Biochemist: What surface does the binder cover?

Structural biologist: A helical face of FliJ, a flagellar export protein from unclassified Alphaproteobacteria, where hydrophobic side chains lie among charged ones. All structures and binding effects here are computed, not measured.

Biochemist: The target sequence is: MSMSQSRLRQHRWELDERRRFLAGLEALAARLRRDAQRLHWEIEEETGAGRSEQKTGVVYPIFVEPLLERRKKLERSIADIEAQIIEARETVATAEQELTLHEAAWANRGKGNAAAARRLRR

The starting minibinder, with 69 residues, is: MNERRRRLKKRRKRRAQRMQKAKKRLKDILEENGYSGDSDDAKELASEVRSIVESAASLLASVLAEEEE

Co-folded model of the target and the binder:
């Protein structure tokens, strides 16, 4: 097997790993958004009102504070994952383009010999 | 010639920094959301994050091996 074929296998493996990483991030983000929805309804249930905390001036209910802190952390985690998804999508697109170029170069190895012979002119 | 090496070095550095950043943020997310190991949702989240961290570690190893060229 040639070294070019070994590089093609390496690039394909790297693309698969990058796709797996992206898919994992997307699944995690979907999971965290679902958790945030549940937490939102738990907070609404505990406050008994669906009113905005900012509008009513929060009465200090001790049992709600841990839920509010968890919501802030969860929303921050979602924002972090969404930013990573954007970067991972770009990385996957770049790896796909690189693999396509390597596959084309591999397929053209015999054709390159014909081009080199034409350059020699005899 | 010098320009090509400089571009490759900067690309390698950006890749390593991005992977380190991703690992750190995923570890932070695991810490922040894994505090209550009681719920099934927390256990599933920890498993999902661990799988992503392992995939990131594999990608980092691949990037470092590429730099050995």
């Amino acid at each position: 097997m040639s070294m070019s074929q070994s590089r093609l296998r390496q690039h394909r493996w790297e693309l698969d790993e990058r796709r797996r990483f992206l898919a994992g991030l997307e699944a995690l983000a979907a999971r965290l958004r679902r958790d945030a929805q549940r937490l939102h309804w738990e907070i609404e249930e505990e406050t008994g009102a669906g009113r905005s905390e900012q509008k009513t001036g929060v009465v200090y209910p001790i049992f709600v504070e841990p839920l509010l802190e968890r919501r802030k952390k969860l929303e921050r985690s979602i924002a972090d994952i969404e930013a990573q998804i954007i970067e991972a999508r770009e990385t996957v697109a770049t790896a796909e383009q690189e693999l396509t170029l390597h596959e084309a170069a591999w397929a053209n190895r015999g054709k390159g010999n014909a081009a080199a012979a034409r350059r020699l002119r005899r | 010639m010098n320009e090509r090496r400089r571009r490759l070095k900067k690309r390698r550095k950006r890749r390593a920094q991005r992977m380190q950043k991703a690992k750190k943020r995923l570890k932070d997310i695991l810490e922040e959301n894994g505090y209550s190991g009681d719920s099934d949702d927390a256990k599933e989240l920890a498993s999902e994050v661990r799988s992503i961290v392992e995939s990131a570690a594999s990608l980092l190893a691949s990037v470092l091996a590429e730099e050995e060229e």

Would Arg11Lys+Leu45Phe make it bind any differently?

Structural biologist: Yes, much more strongly by prediction, making this the running best. In the binder's second helix, Leu45 touches only target Leu28, whereas Phe45 also reaches Arg31 and Leu32. Lys11, in the first helix, gives up a salt bridge to target Glu98. The broader packing probably helps, though neither substitution is isolated.

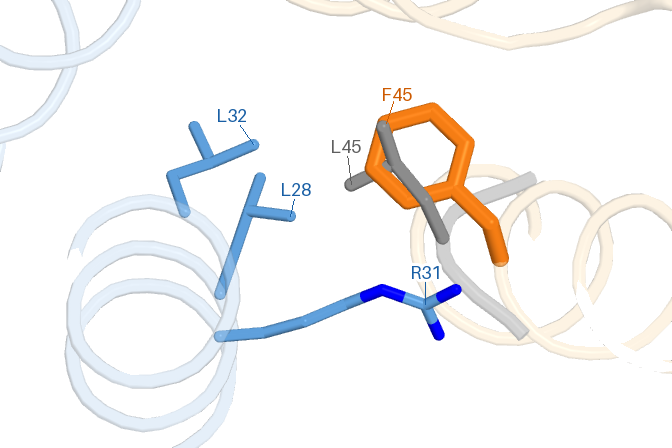
Leu45Phe beside target Leu28, Arg31 and Leu32, with the old side chain gray, the new orange and target residues blue. In every panel, a dashed line is a polar contact in that particular model; only those that persist from model to model count as bonds in the text.

Biochemist: Is Phe45Met+Leu59Phe an improvement over the running best?

Structural biologist: No, it's a large predicted step backward, with no reliable bound structure. Binder Leu59 normally nestles against target Glu17, Arg18 and Phe21. A ring might crowd that spot, or methionine might poorly replace Phe45.

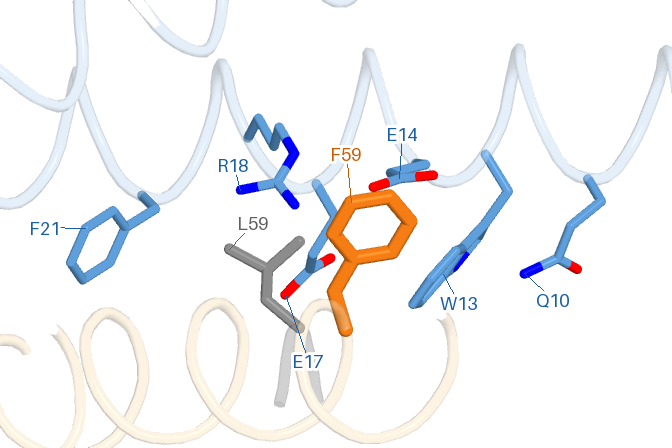
Leu59Phe overlaid on the earlier pose, near target Glu17, Arg18 and Phe21.

Biochemist: How would Ser62Gln change engagement with the target?

Structural biologist: It sharply weakens predicted engagement. Both residues rest against target Trp13, but only serine hydrogen-bonds to target Gln10, perhaps because glutamine is too long.

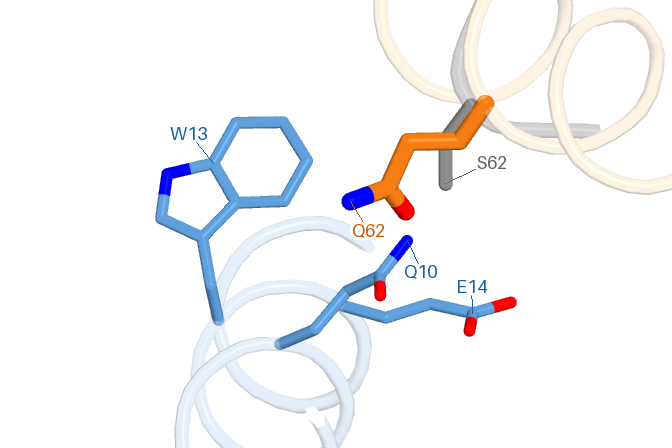
Ser62Gln near target Gln10, Trp13 and Glu14.

Biochemist: Would Arg25Leu+Glu44Asp alter binding?

Structural biologist: Essentially no, the model says. Leu25 trades a salt bridge with target Asp80 for packing on Asp80 and Ile81, while either acid at binder position 44 only grazes target Arg31.

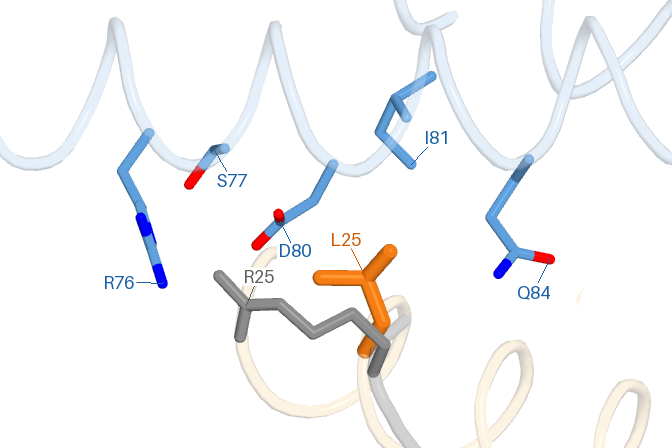
Arg25Leu near target Asp80 and Ile81.

Biochemist: Is Arg15Met an improvement?

Structural biologist: No, it's predicted to be far worse. It removes a positive charge near target Arg18, but methionine hardly reaches that residue. Binder Ser55 and Ser58 also lose their packing on target Phe21 and Trp13, which may outweigh the relieved repulsion.

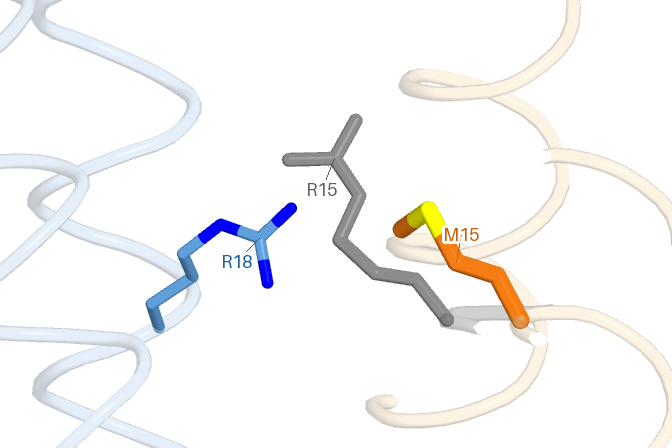
Arg15Met beside target Arg18.

Biochemist: How would Ser55Arg change engagement?

Structural biologist: Predicted engagement is unchanged. Arginine turns a hydrogen bond with target Glu17 into a salt bridge and adds target Arg20 to its packing on Phe21. Losses elsewhere, including binder Arg18's bridge to target Glu87, may cancel that.

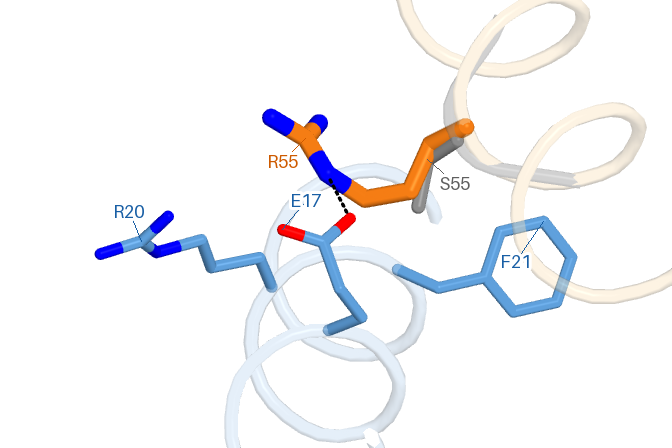
Ser55Arg with target Glu17, Arg20 and Phe21.

Biochemist: Would Glu32Lys+Ala56Ser bind differently?

Structural biologist: Yes, far more weakly in the prediction, which finds no convincing pose. Binder Ala56 sits against target Phe21, where a hydroxyl may be unwelcome, and Lys32 would put positive charge near target Lys73. Either could be responsible.

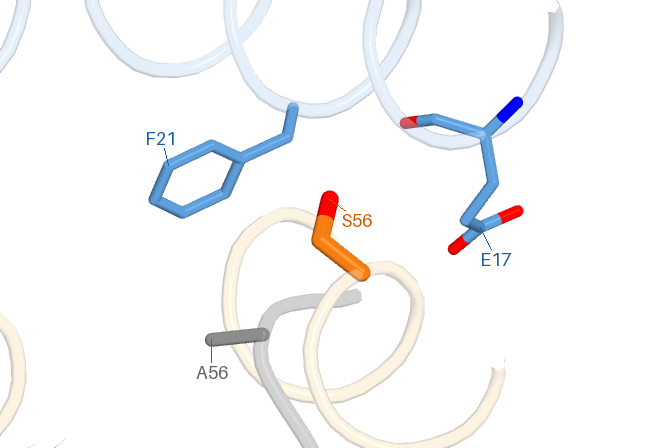
Ala56Ser overlaid on the earlier pose, near target Glu17 and Phe21.

Biochemist: Is Arg25His+Ile29Lys an improvement?

Structural biologist: No, it's a major computed setback, again without a trustworthy pose. Binder Ile29 packs against target Ser77 and Ile81, so lysine may bury a charge. Histidine probably also forfeits the salt bridge to target Asp80.

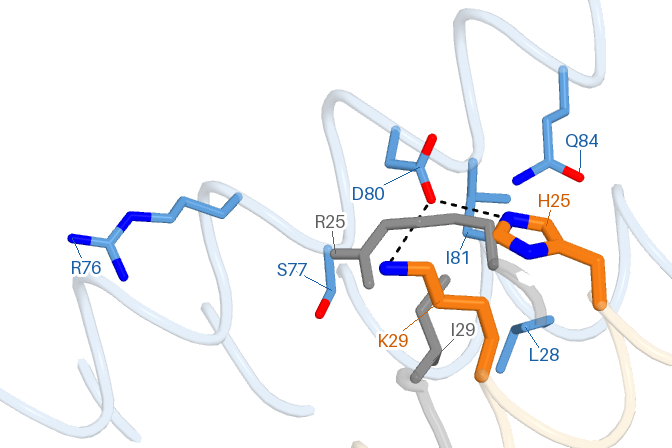
Arg25His+Ile29Lys near target Ser77, Asp80 and Ile81.

Biochemist: How would Arg25Val change engagement?

Structural biologist: It strengthens predicted engagement and becomes the running best. Valine gives up the salt bridge but packs on target Asp80 and Gln84, while binder Glu48 gains packing and a backbone hydrogen bond with target Leu28. A compact side chain may let the helices settle better.

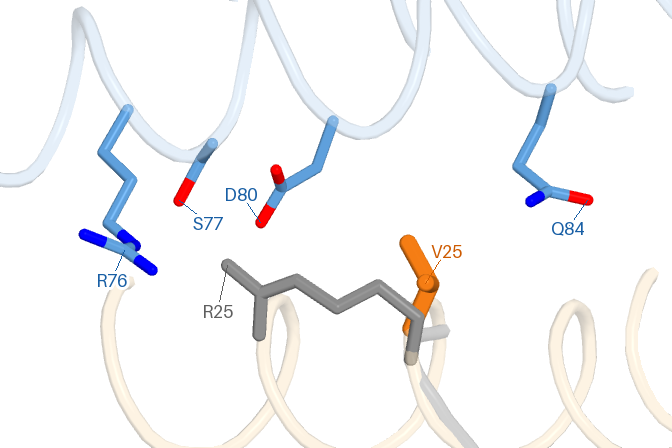
Arg25Val near target Asp80 and Gln84.

Biochemist: Would Ile29Val+Phe45Trp bind differently?

Structural biologist: Yes, it's expected to bind much more weakly. Val29 touches target Ile81 as well as Ser77, and Trp45 keeps phenylalanine's partners. However, binder Glu48 and Val49 lose hold of target Leu28, suggesting the bulkier ring pushes its neighbors away.

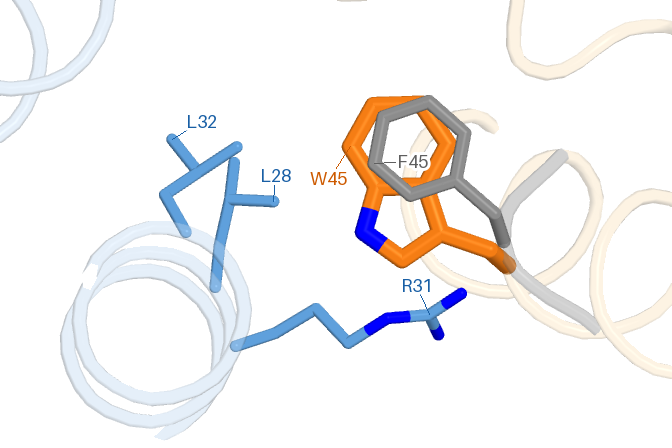
Phe45Trp against target Leu28, Arg31 and Leu32.

Biochemist: Is Ile29Met+Ser58Arg an improvement?

Structural biologist: No, it's modelled as on par. Met29 reaches beyond target Ser77 to Leu28 and Ile81. Arg58 packs on target Trp13 and bridges to Glu17, both of which serine merely brushes. Binder Glu48 loses its contacts with target Leu28, possibly offsetting those gains.

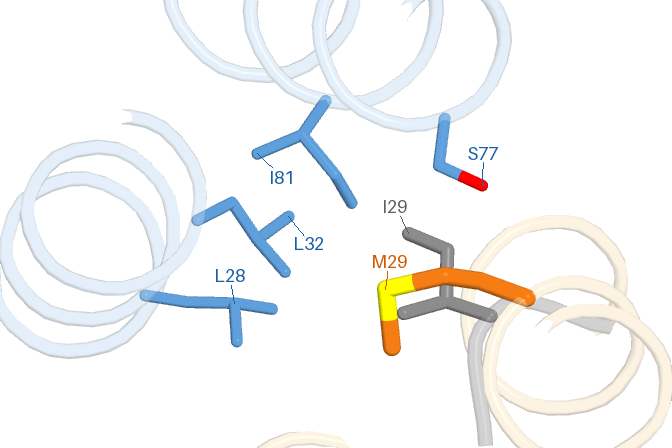
Ile29Met near target Leu28, Ser77 and Ile81.

Biochemist: How would Leu8Glu+Arg15Met change engagement?

Structural biologist: It strengthens computed engagement, giving a new running best. Binder position 8 has no lasting target contact either way. Met15 replaces a repulsive charge and now packs on target Arg18 and Thr91, while the binder's own Arg18 bridges to target Glu87 and Glu90 and hydrogen-bonds to Thr91. Since Arg15Met alone fared badly earlier, its value seems to depend on context, perhaps Glu8 or Val25.

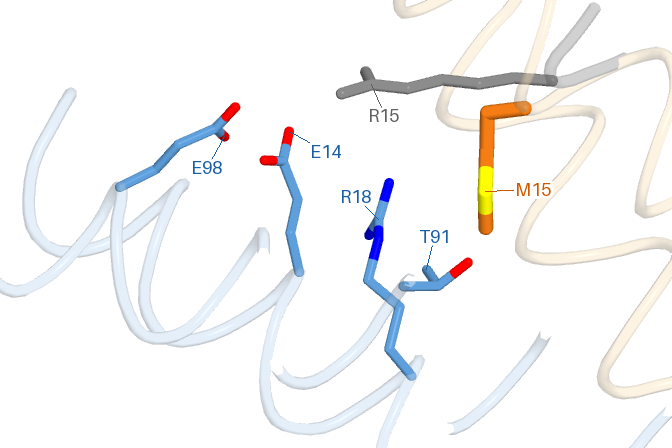
Arg15Met near target Arg18 and Thr91.

Biochemist: Would Met15Phe+Gly37Pro bind differently?

Structural biologist: Yes, more weakly by prediction. Phe15 keeps methionine's partners, target Arg18 and Thr91, and loop position 37 has no stable target contact, so contacts don't explain it. Proline might strain the binder's loop.

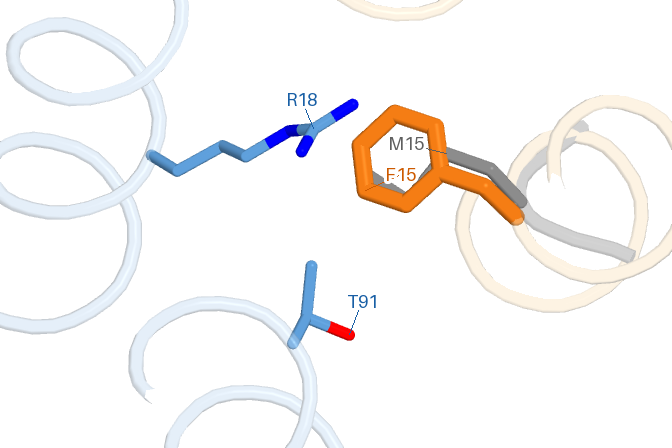
Met15Phe beside target Arg18 and Thr91.

Biochemist: Is Lys21Arg+Leu60Glu an improvement?

Structural biologist: No, the prediction is level. Either basic residue bridges to target Glu87, and binder position 60 stays out of the interface.

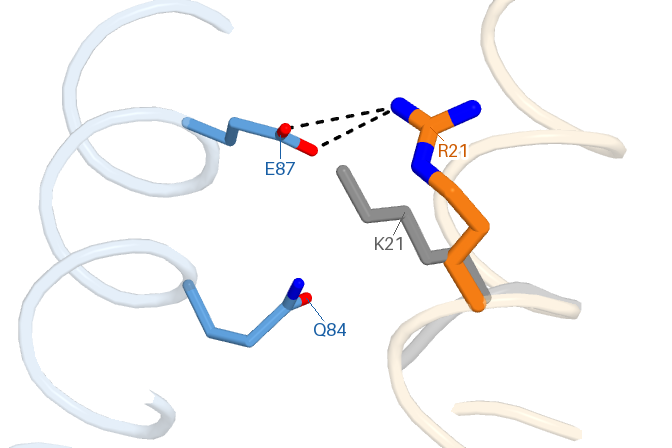
Lys21Arg near target Gln84 and Glu87.

Biochemist: How would Lys21Glu+Glu66Lys change engagement?

Structural biologist: It leaves modelled engagement about the same. Glu21 loses the bridge to target Glu87 and just skims Gln84, while Lys66 converts repulsion from target Glu14 into a salt bridge. The two may cancel.

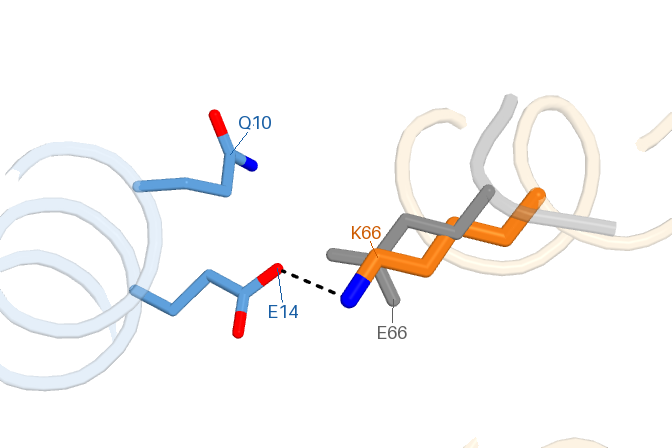
Glu66Lys near target Gln10 and Glu14.

Biochemist: Would Arg12Lys+Lys21Arg bind differently?

Structural biologist: No appreciable change is predicted. Binder position 12 makes no persistent target contact. Arg21 keeps the bridge to target Glu87, although binder Arg18 loses its own.

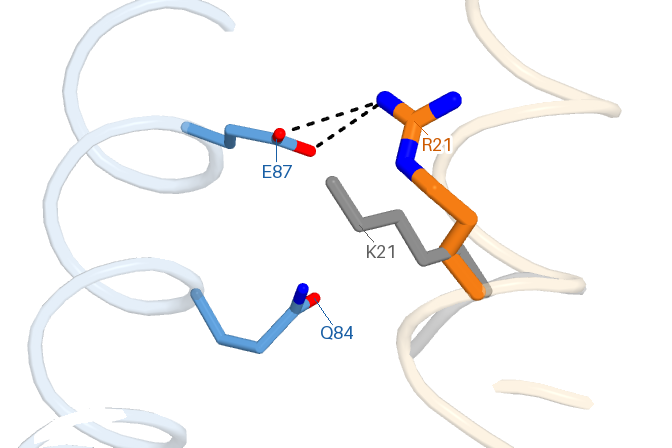
Lys21Arg with target Gln84 and Glu87.

Biochemist: Is Arg5Asp an improvement?

Structural biologist: No, it's computed to be on par. Neither residue settles against the target, which probably explains why reversing the charge matters little.

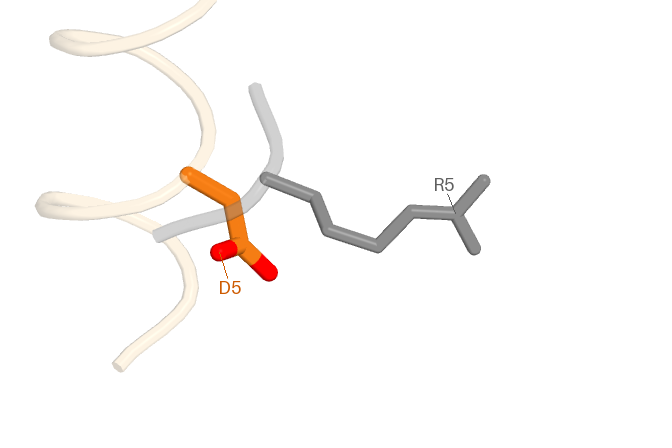
Arg5Asp, with no target residue close enough to draw.

Biochemist: How would Lys21Arg alone change engagement?

Structural biologist: Predicted engagement stays essentially the same. The salt bridge to target Glu87 persists, so the two bases look interchangeable here.

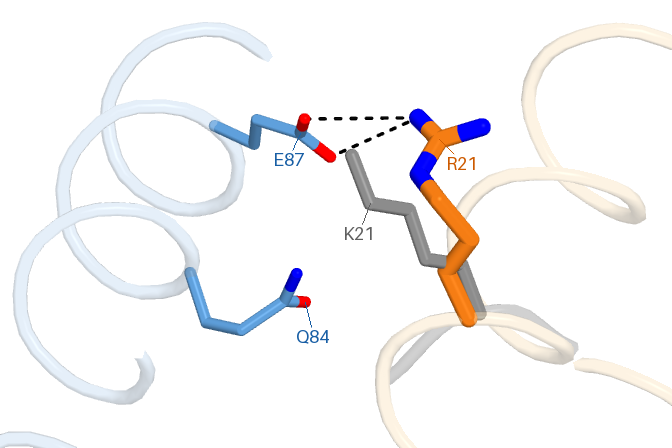
Lys21Arg beside target Gln84 and Glu87.

Biochemist: Which design is best overall?

Structural biologist: The one carrying Leu8Glu+Arg11Lys+Arg15Met+Arg25Val+Leu45Phe. It has a confidently modelled interface and is predicted to bind far better than the start.

Its sequence is: MNERRRREKKKRKRMAQRMQKAKKVLKDILEENGYSGDSDDAKEFASEVRSIVESAASLLASVLAEEEE

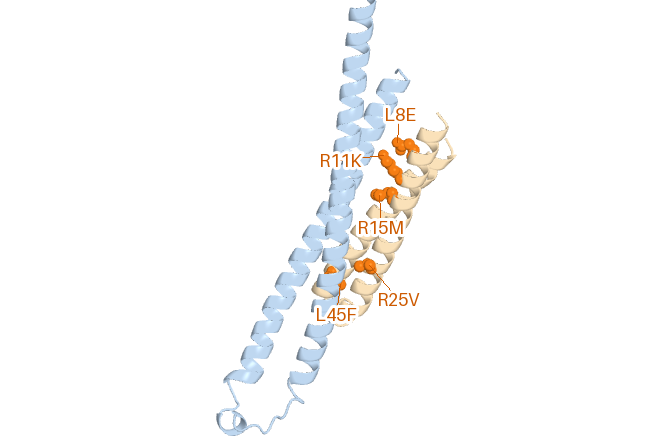
The final complex, with the target pale blue, the binder pale orange and side chains that differ from the start as orange spheres.

Biochemist: So what does this target want from a binder?

Structural biologist: The predictions favor snug hydrophobic packing along target Phe21, Leu25, Leu28 and Leu32, supplied by binder Phe45, Val49, Ile52, Ala56 and Leu59. On the neighboring target stretch, they favor compact valine at binder position 25, against Asp80 and Gln84, and a nonpolar residue at 29, against Ser77 and Ile81. Methionine suits binder position 15 when it can pack on target Arg18 and Thr91.

Complementary charges surround that core: binder Arg18 and a base at 21 face target Glu87, and binder Glu48 faces target Arg31. Additional salt bridges from binder positions 55, 58 or 66 bring no net predicted gain in these variants.

The predictions disfavor glutamine at binder position 62. Less certainly, because these substitutions come in pairs, they also warn against tryptophan or methionine at 45, phenylalanine at 59, serine at 56 and lysine at 29.